# Reading the interface of a minibinder for an Rv3235 family protein

A leucine projects from a helix of the target, an Rv3235 family protein from Arthrobacter, offering a greasy foothold near several arginines. The starting binder, a helical protein of 79 residues, lies against this helix and a set of strands. All structures and outcomes here are computed predictions, and none comes from an assay.

Target sequence: MSQLKGQVHRLVQAIMEALNGSRPLQQLSRWMEPELFASLQLRRALVQESQEHFGRSRPSPYADAHVQSVHAQCPTSQIVEATAVVRCRKRTRAVAIRMEARRTSWIVTALEIG

Starting binder: SWYDVLIEKSEKGVSDLDLLEDGIEDAEAKGGKYKETAEELKKILKEAQEKTYEKNAKMFERNGISPEKLKRLVYERDN

This is the structural model for those sequences.
Amino acid sequence: MSQLKGQVHRLVQAIMEALNGSRPLQQLSRWMEPELFASLQLRRALVQESQEHFGRSRPSPYADAHVQSVHAQCPTSQIVEATAVVRCRKRTRAVAIRMEARRTSWIVTALEIG
Amino acid sequence: SWYDVLIEKSEKGVSDLDLLEDGIEDAEAKGGKYKETAEELKKILKEAQEKTYEKNAKMFERNGISPEKLKRLVYERDN
């Protein structure tokens, strides 16, 4: 369990970094279903447009993101359900993530960012 | 305009609660004709918050985030 929580922690952190621009989003494509990755691309694009519109007057909602805690469980040996509490510059947010086992890895199949 | 982008993307299912809030604050600061824009964005934010809560409440509860804490994070937004 603690190893799996560590993997979720690192993955959620990487997602937040991709949304705030400090990590290339393409690094995540291999870890999630294509439709989910596409939706994340759309959200990142919207965040980028916001930054272009406001410039420095409003920081990114994902600025200075760091994962504070993770809770995870395995309803089956093939499924992980987890939640993370993430602190960003303006506020704390909840993230829900579902992963499913594949041959040699876990793939994200659902992601909700509050 | 940025407001049109927020509205259009939200209608297509692409939204972000913080970006909607920023858009509302910006429109309110401008006032005048932008007061109607602010009200439209508030309706969109409310709907997005409800969908976020409804979609996720059970999963969050199973994983240690109470419904009350989730409502606070989604609707009331701590500082």
């Amino acid at each position: 369990m603690s190893q799996l929580k560590g993997q979720v922690h690192r993955l959620v952190q990487a997602i937040m970094e991709a949304l705030n621009g400090s990590r290339p989003l393409q690094q995540l494509s291999r870890w999630m279903e294509p439709e989910l990755f596409a939706s994340l691309q759309l959200r990142r694009a919207l965040v980028q447009e916001s930054q272009e519109h406001f410039g420095r007057s409003r920081p990114s909602p994902y600025a200075d993101a760091h994962v504070q805690s993770v809770h995870a469980q395995c309803p089956t040996s093939q499924i992980v359900e987890a939640t993370a509490v993430v602190r960003c510059r303006k506020r704390t947010r909840a993230v829900a993530i579902r992963m499913e086992a594949r041959r040699t890895s876990w793939i994200v199949t659902a992601l909700e960012i509050g | 305009s940025w407001y049109d982008v927020l509205i259009e993307k939200s209608e297509k299912g692409v939204s972000d609660l913080d970006l909607l809030e920023d858009g509302i604050e910006d429109a309110e600061a401008k006032g005048g004709k932008y007061k109607e824009t602010a009200e439209e964005l508030k309706k969109i934010l409310k709907e997005a918050q409800e969908k976020t809560y409804e979609k996720n409440a059970k999963m969050f509860e199973r994983n240690g985030i109470s419904p009350e804490k989730l409502k606070r994070l989604v609707y009331e937004r701590d500082n």

Each trial alters the parent sequence, meaning the best design so far. Changes always refer to binder residues.

## Trial 1

Problem: What follows from p.Asp26Glu in helix 2 and p.Asp78Tyr in the tail?

Solution: Predicted binding is unchanged, so the parent sequence stays. The longer Glu26 still touches target Phe54 and adds a hydrogen bond to His53. Tyr78 trades a salt bridge with target Arg87 for contact with Lys90. Gains and losses may cancel.

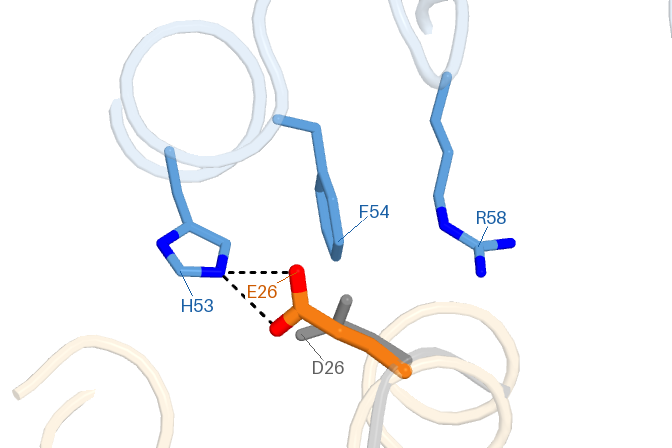
The p.Asp26Glu change near target His53, Phe54 and Arg58, with the old side chain gray, the new one orange and target residues blue. Dashes in these pictures mark polar contacts in a single prediction; the text follows the consensus of the predictions, so the two can differ.

## Trial 2

Problem: How do p.Leu70Val and p.Leu73Ile, both in helix 4, affect the design?

Solution: The pair is predicted to be harmless but is not kept. Val70 loses a marginal contact with target Ala94. Leu73 rests on target Thr92 and Ala94 and makes a backbone hydrogen bond to Arg91, whereas Ile73 only grazes Thr92 and Arg93. A close fit here seems dispensable.

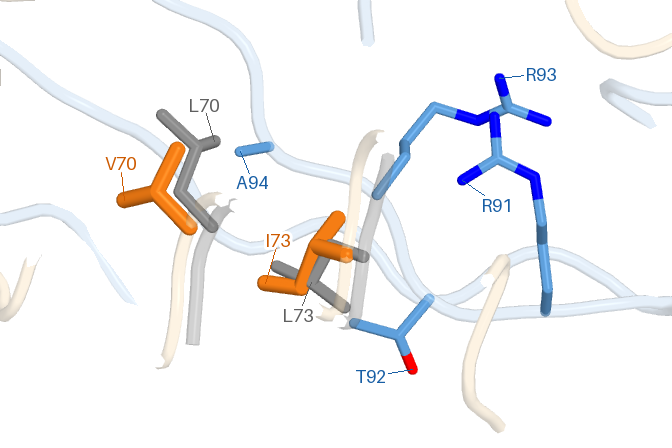
The p.Leu70Val and p.Leu73Ile changes beside target residues Arg91 to Ala94.

## Trial 3

Problem: What happens with p.Glu25Ile in helix 2 and p.Asp78Leu in the tail?

Solution: This variant is expected to be a weaker binder and is dropped. Ile25 touches target Arg58 but cannot form the glutamate's salt bridge. Leu78 loses the bridge to target Arg87, and binder Asn63 leaves target Thr83. Since Trial 1 tolerates losing Asp78, position 25 is the likelier cause, though it is not isolated.

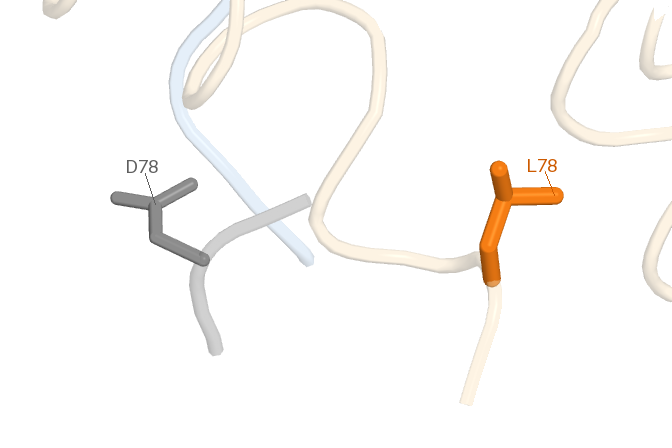
The p.Asp78Leu change, with the old binder overlaid on the new pose and no target residue near enough to draw.

## Trial 4

Problem: What does p.Asp78Asn do on its own?

Solution: Predicted binding is unchanged, and Asp78 is retained. The neutral amide gives up the salt bridge with target Arg87 and finds no lasting partner. That bridge appears to contribute little, as is common for exposed ion pairs.

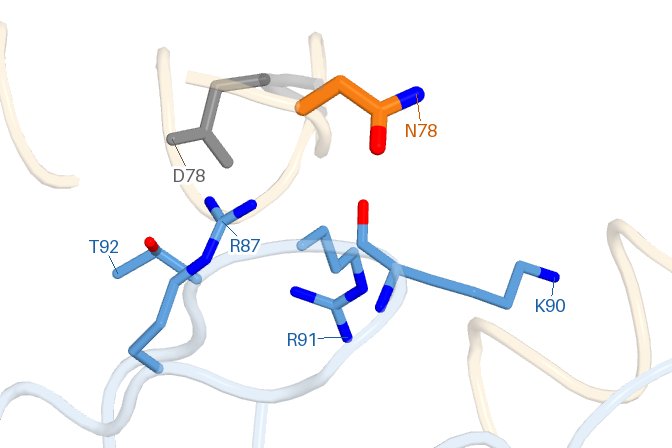
The p.Asp78Asn change near target Arg87, Lys90, Arg91 and Thr92.

## Trial 5

Problem: What is the effect of p.Asp18Ala in helix 2?

Solution: It is predicted to be tolerated, without displacing the parent sequence. Ala18 still touches target Pro61 but loses salt bridges with Arg91 and Arg93. Binder Glu21 takes over both, suggesting that a neighboring acid can serve this basic patch.

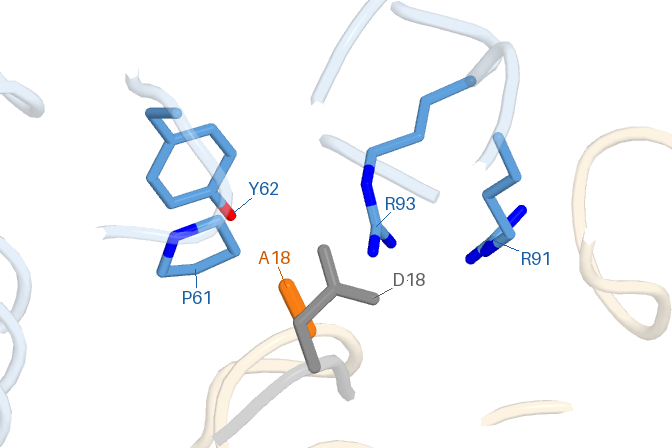
The p.Asp18Ala change among target Pro61, Tyr62, Arg91 and Arg93.

## Trial 6

Problem: How does p.Lys9Tyr in helix 1 fare?

Solution: Predicted binding is improved, and this variant becomes the parent sequence. Lys9 touches only target Leu46, while Tyr9 spreads across Leu42, Ala45 and Leu46. A broad ring probably covers this nonpolar surface better than a flexible, charged chain. Binder Leu6 also joins the contact with Leu46.

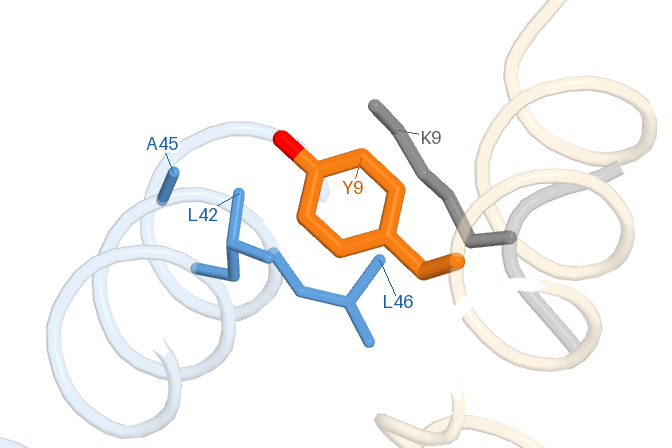
The p.Lys9Tyr change beside target Leu42, Ala45 and Leu46.

## Trial 7

Problem: What comes of p.Trp2Phe in helix 1 with p.Glu21Arg in helix 2?

Solution: The pair is predicted to be advantageous, and both changes carry forward. Phe2 keeps the tryptophan's contacts with target Glu49, Ser50, His53 and Phe54 but loses Leu46. Glu21 has no stable partner, and Arg21 sits near the similarly charged target Arg91. Neither explains the gain, although binder Ser15 adds a backbone hydrogen bond to target Arg43 and binder Arg77 leaves the like-charged Arg91.

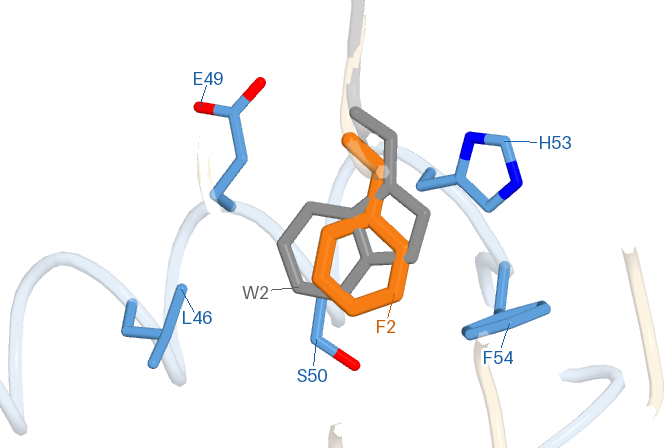
The p.Trp2Phe change near target Leu46, Glu49, Ser50, His53 and Phe54.

## Trial 8

Problem: What results from p.Leu73Thr in helix 4?

Solution: The change is predicted to be harmless and is not adopted. Thr73 keeps the backbone hydrogen bond to target Arg91 and the contact with Ala94, exchanging Thr92 for Arg93. As in Trial 2, a leucine seems unnecessary here.

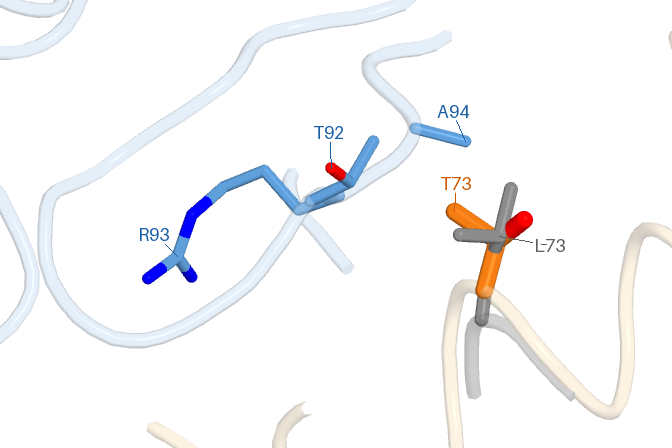
The p.Leu73Thr change beside target Thr92, Arg93 and Ala94.

## Trial 9

Problem: What about p.Lys30Asn in helix 2 with p.Ile65Lys in the loop after helix 3?

Solution: Predicted binding is unchanged, so neither is kept. Asn30 loses a faint contact with target His53. Ile65 merely brushes target Thr83, Val85 and Ala94, and Lys65 meets His71 instead. Both positions appear peripheral.

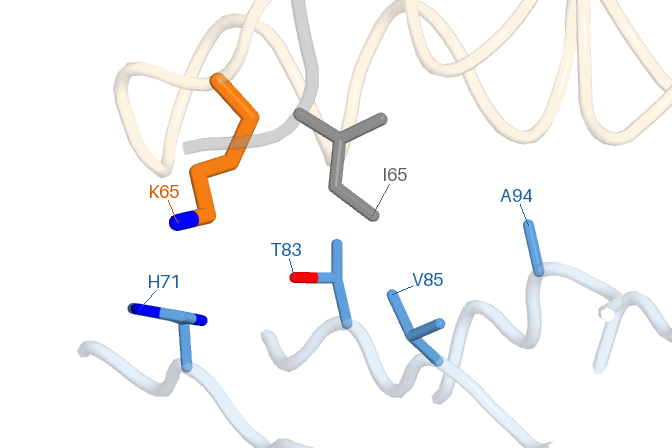
The p.Ile65Lys change near target His71, Thr83, Val85 and Ala94.

## Trial 10

Problem: How do p.Leu17Met and p.Lys30Asn, both in helix 2, perform?

Solution: They are predicted to be tolerated, and the parent sequence stands. Met17 rests on target Gly114 just as leucine does, a plausible match between similar nonpolar side chains. Asn30 again lacks a regular partner.

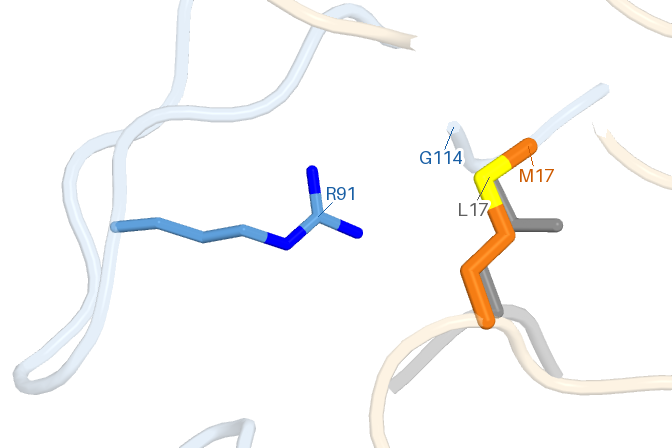
The p.Leu17Met change near target Arg91 and Gly114.

## Trial 11

Problem: What follows from p.Phe2Val in helix 1 and p.Arg62Lys in helix 3?

Solution: Predicted binding is unchanged, and neither carries forward. Val2 still reaches target Ser50, His53 and Phe54, while binder Tyr9 picks up the vacated Glu49. Lys62 preserves the salt bridge with target Glu81 and the backbone hydrogen bond to Gln73. Position 2 apparently needs no ring.

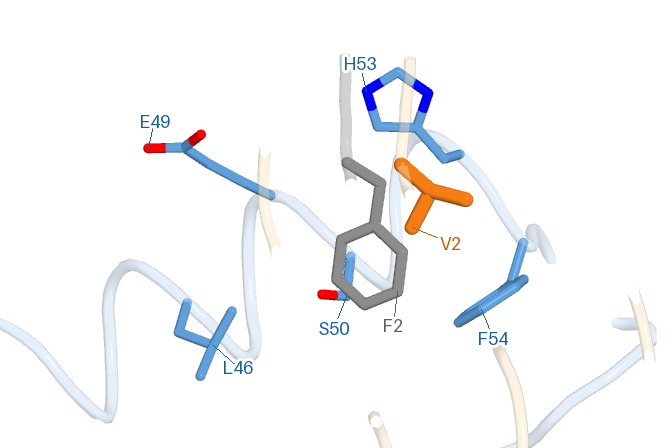
The p.Phe2Val change near target Leu46, Glu49, Ser50, His53 and Phe54.

## Trial 12

Problem: What is the effect of p.Thr52Val in helix 3 with p.Ile65Ala in the following loop?

Solution: The pair is predicted to be harmless but is set aside. Lacking a hydroxyl, Val52 loses the hydrogen bond to target Glu112, yet still touches it and adds Gly114. Ala65 sheds isoleucine's slight contacts. Binder Lys55 also loses its salt bridge with Glu112, so these polar links seem replaceable.

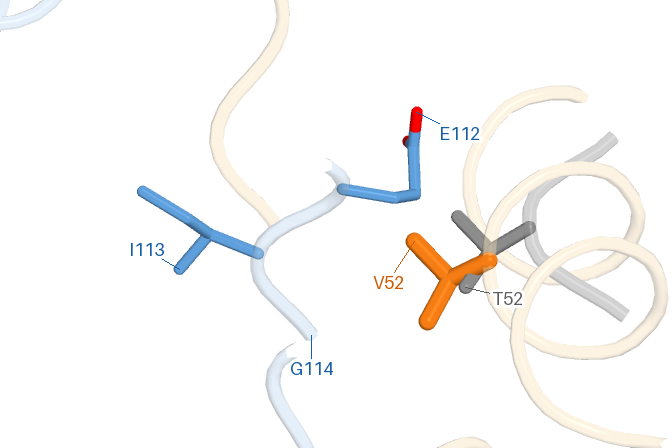
The p.Thr52Val change beside target Glu112, Ile113 and Gly114.

## Trial 13

Problem: What happens with p.Phe2Arg in helix 1 and p.Met59Ile in helix 3?

Solution: The predicted effect is negative, and the parent sequence remains. Arg2 holds target His53 and Phe54 but loses Glu49 and Ser50. The shorter, branched Ile59 keeps target Glu81 but loses Ala96. Either a charge in a nonpolar position or reduced reach toward the strands could be responsible.

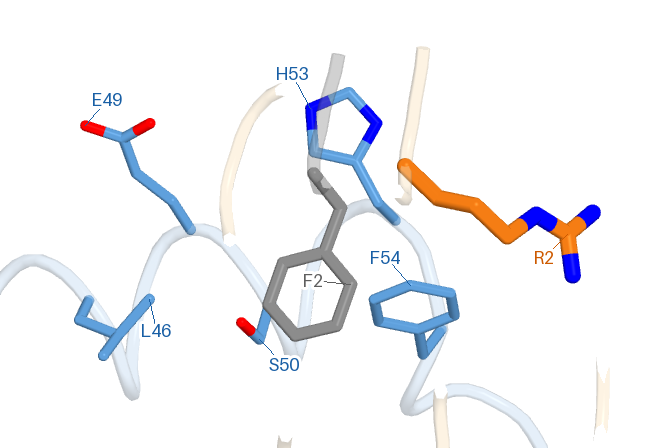
The p.Phe2Arg change near target Leu46, Glu49, Ser50, His53 and Phe54.

## Trial 14

Problem: How does the design respond to p.Glu11Lys in helix 1 and p.Asn56Met in helix 3?

Solution: The pair is predicted to be helpful and enters the parent sequence. Position 11 has no lasting target contact in either form. Asn56 touches only target Glu112, whereas Met56 also reaches Ala94, Val95 and Ile113. A flexible, nonpolar chain plausibly suits these hydrophobic strand residues, though the charge reversal at 11 may contribute too.

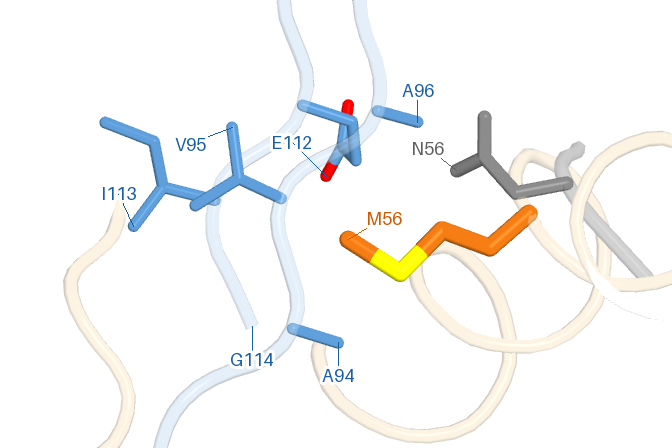
The p.Asn56Met change near target Ala94, Val95, Ala96, Glu112, Ile113 and Gly114.

## Trial 15

Problem: What do p.Phe2Tyr in helix 1 and p.Arg21Asp in helix 2 bring?

Solution: Predicted binding is unchanged, and neither is adopted. Tyr2 touches the same target residues as phenylalanine. Asp21 replaces the like-charge encounter with target Arg91 by a salt bridge to Lys90. That looks favorable, but binder Asn63 loses hydrogen bonds to target His71 and Gln73 while gaining one to Ala72, leaving the balance unclear.

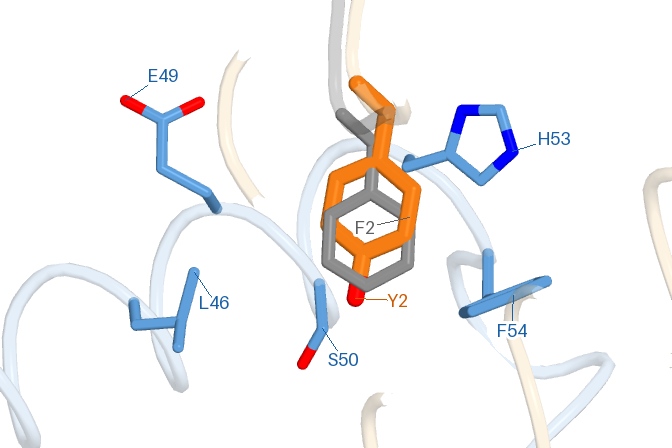
The p.Phe2Tyr change near target Leu46, Glu49, Ser50, His53 and Phe54.

## Trial 16

Problem: What results from p.Glu25Lys in helix 2 with p.Phe60Leu in helix 3?

Solution: Predicted binding is reduced, and both are discarded. Lys25 loses the salt bridge with target Arg58, whose charge it shares. Phe60 covers target Thr83, Ala94, Val95 and Ala96, but the smaller Leu60 meets only Ala82 and Thr83. Either loss could matter, and the first echoes Trial 3.

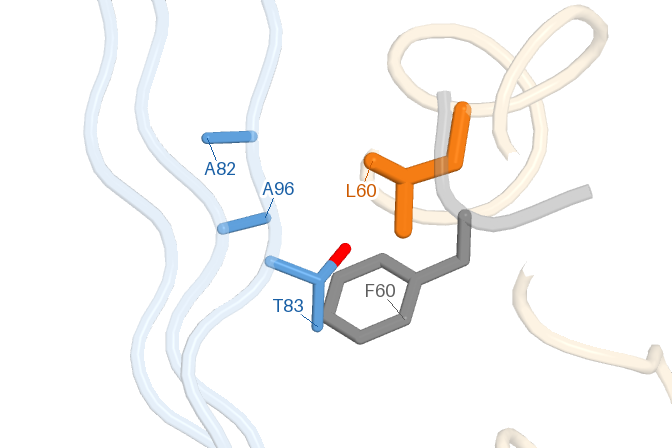
The p.Phe60Leu change near target Ala82, Thr83 and Ala96, with the old binder overlaid on the new pose.

## What this target wants

The best design comes from Trial 14 and carries p.Trp2Phe, p.Lys9Tyr, p.Glu11Lys, p.Glu21Arg and p.Asn56Met. Its predicted binding is far better than the starting design's, and its interface is modelled with confidence.

Final binder: SFYDVLIEYSKKGVSDLDLLRDGIEDAEAKGGKYKETAEELKKILKEAQEKTYEKMAKMFERNGISPEKLKRLVYERDN

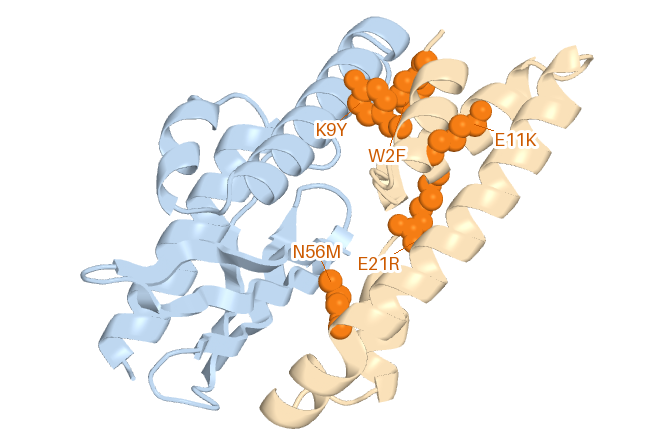
The whole final complex, with the target pale blue, the binder pale orange and side chains that differ from the start as orange spheres.

The predictions favor nonpolar cover on two target surfaces. On the helix around Leu46, binder Tyr9 provides the only isolated gain, alongside Leu19 and a hydrophobic or aromatic residue at position 2. On the strands around Ala94 to Ala96, they favor long or bulky side chains: binder Met56, Met59 and Phe60.

Binder acids Asp16, Asp18, Asp22 and Glu25 meet the target's arginines, although Asp18 can go when Glu21 covers for it. A positive residue at binder position 62 pairs with target Glu81. Binder positions 30, 65, 73 and 78 appear permissive.

The predictions argue against removing the acid at 25, placing arginine at 2, or putting shorter or smaller side chains at 59 and 60, though each warning rests on paired changes.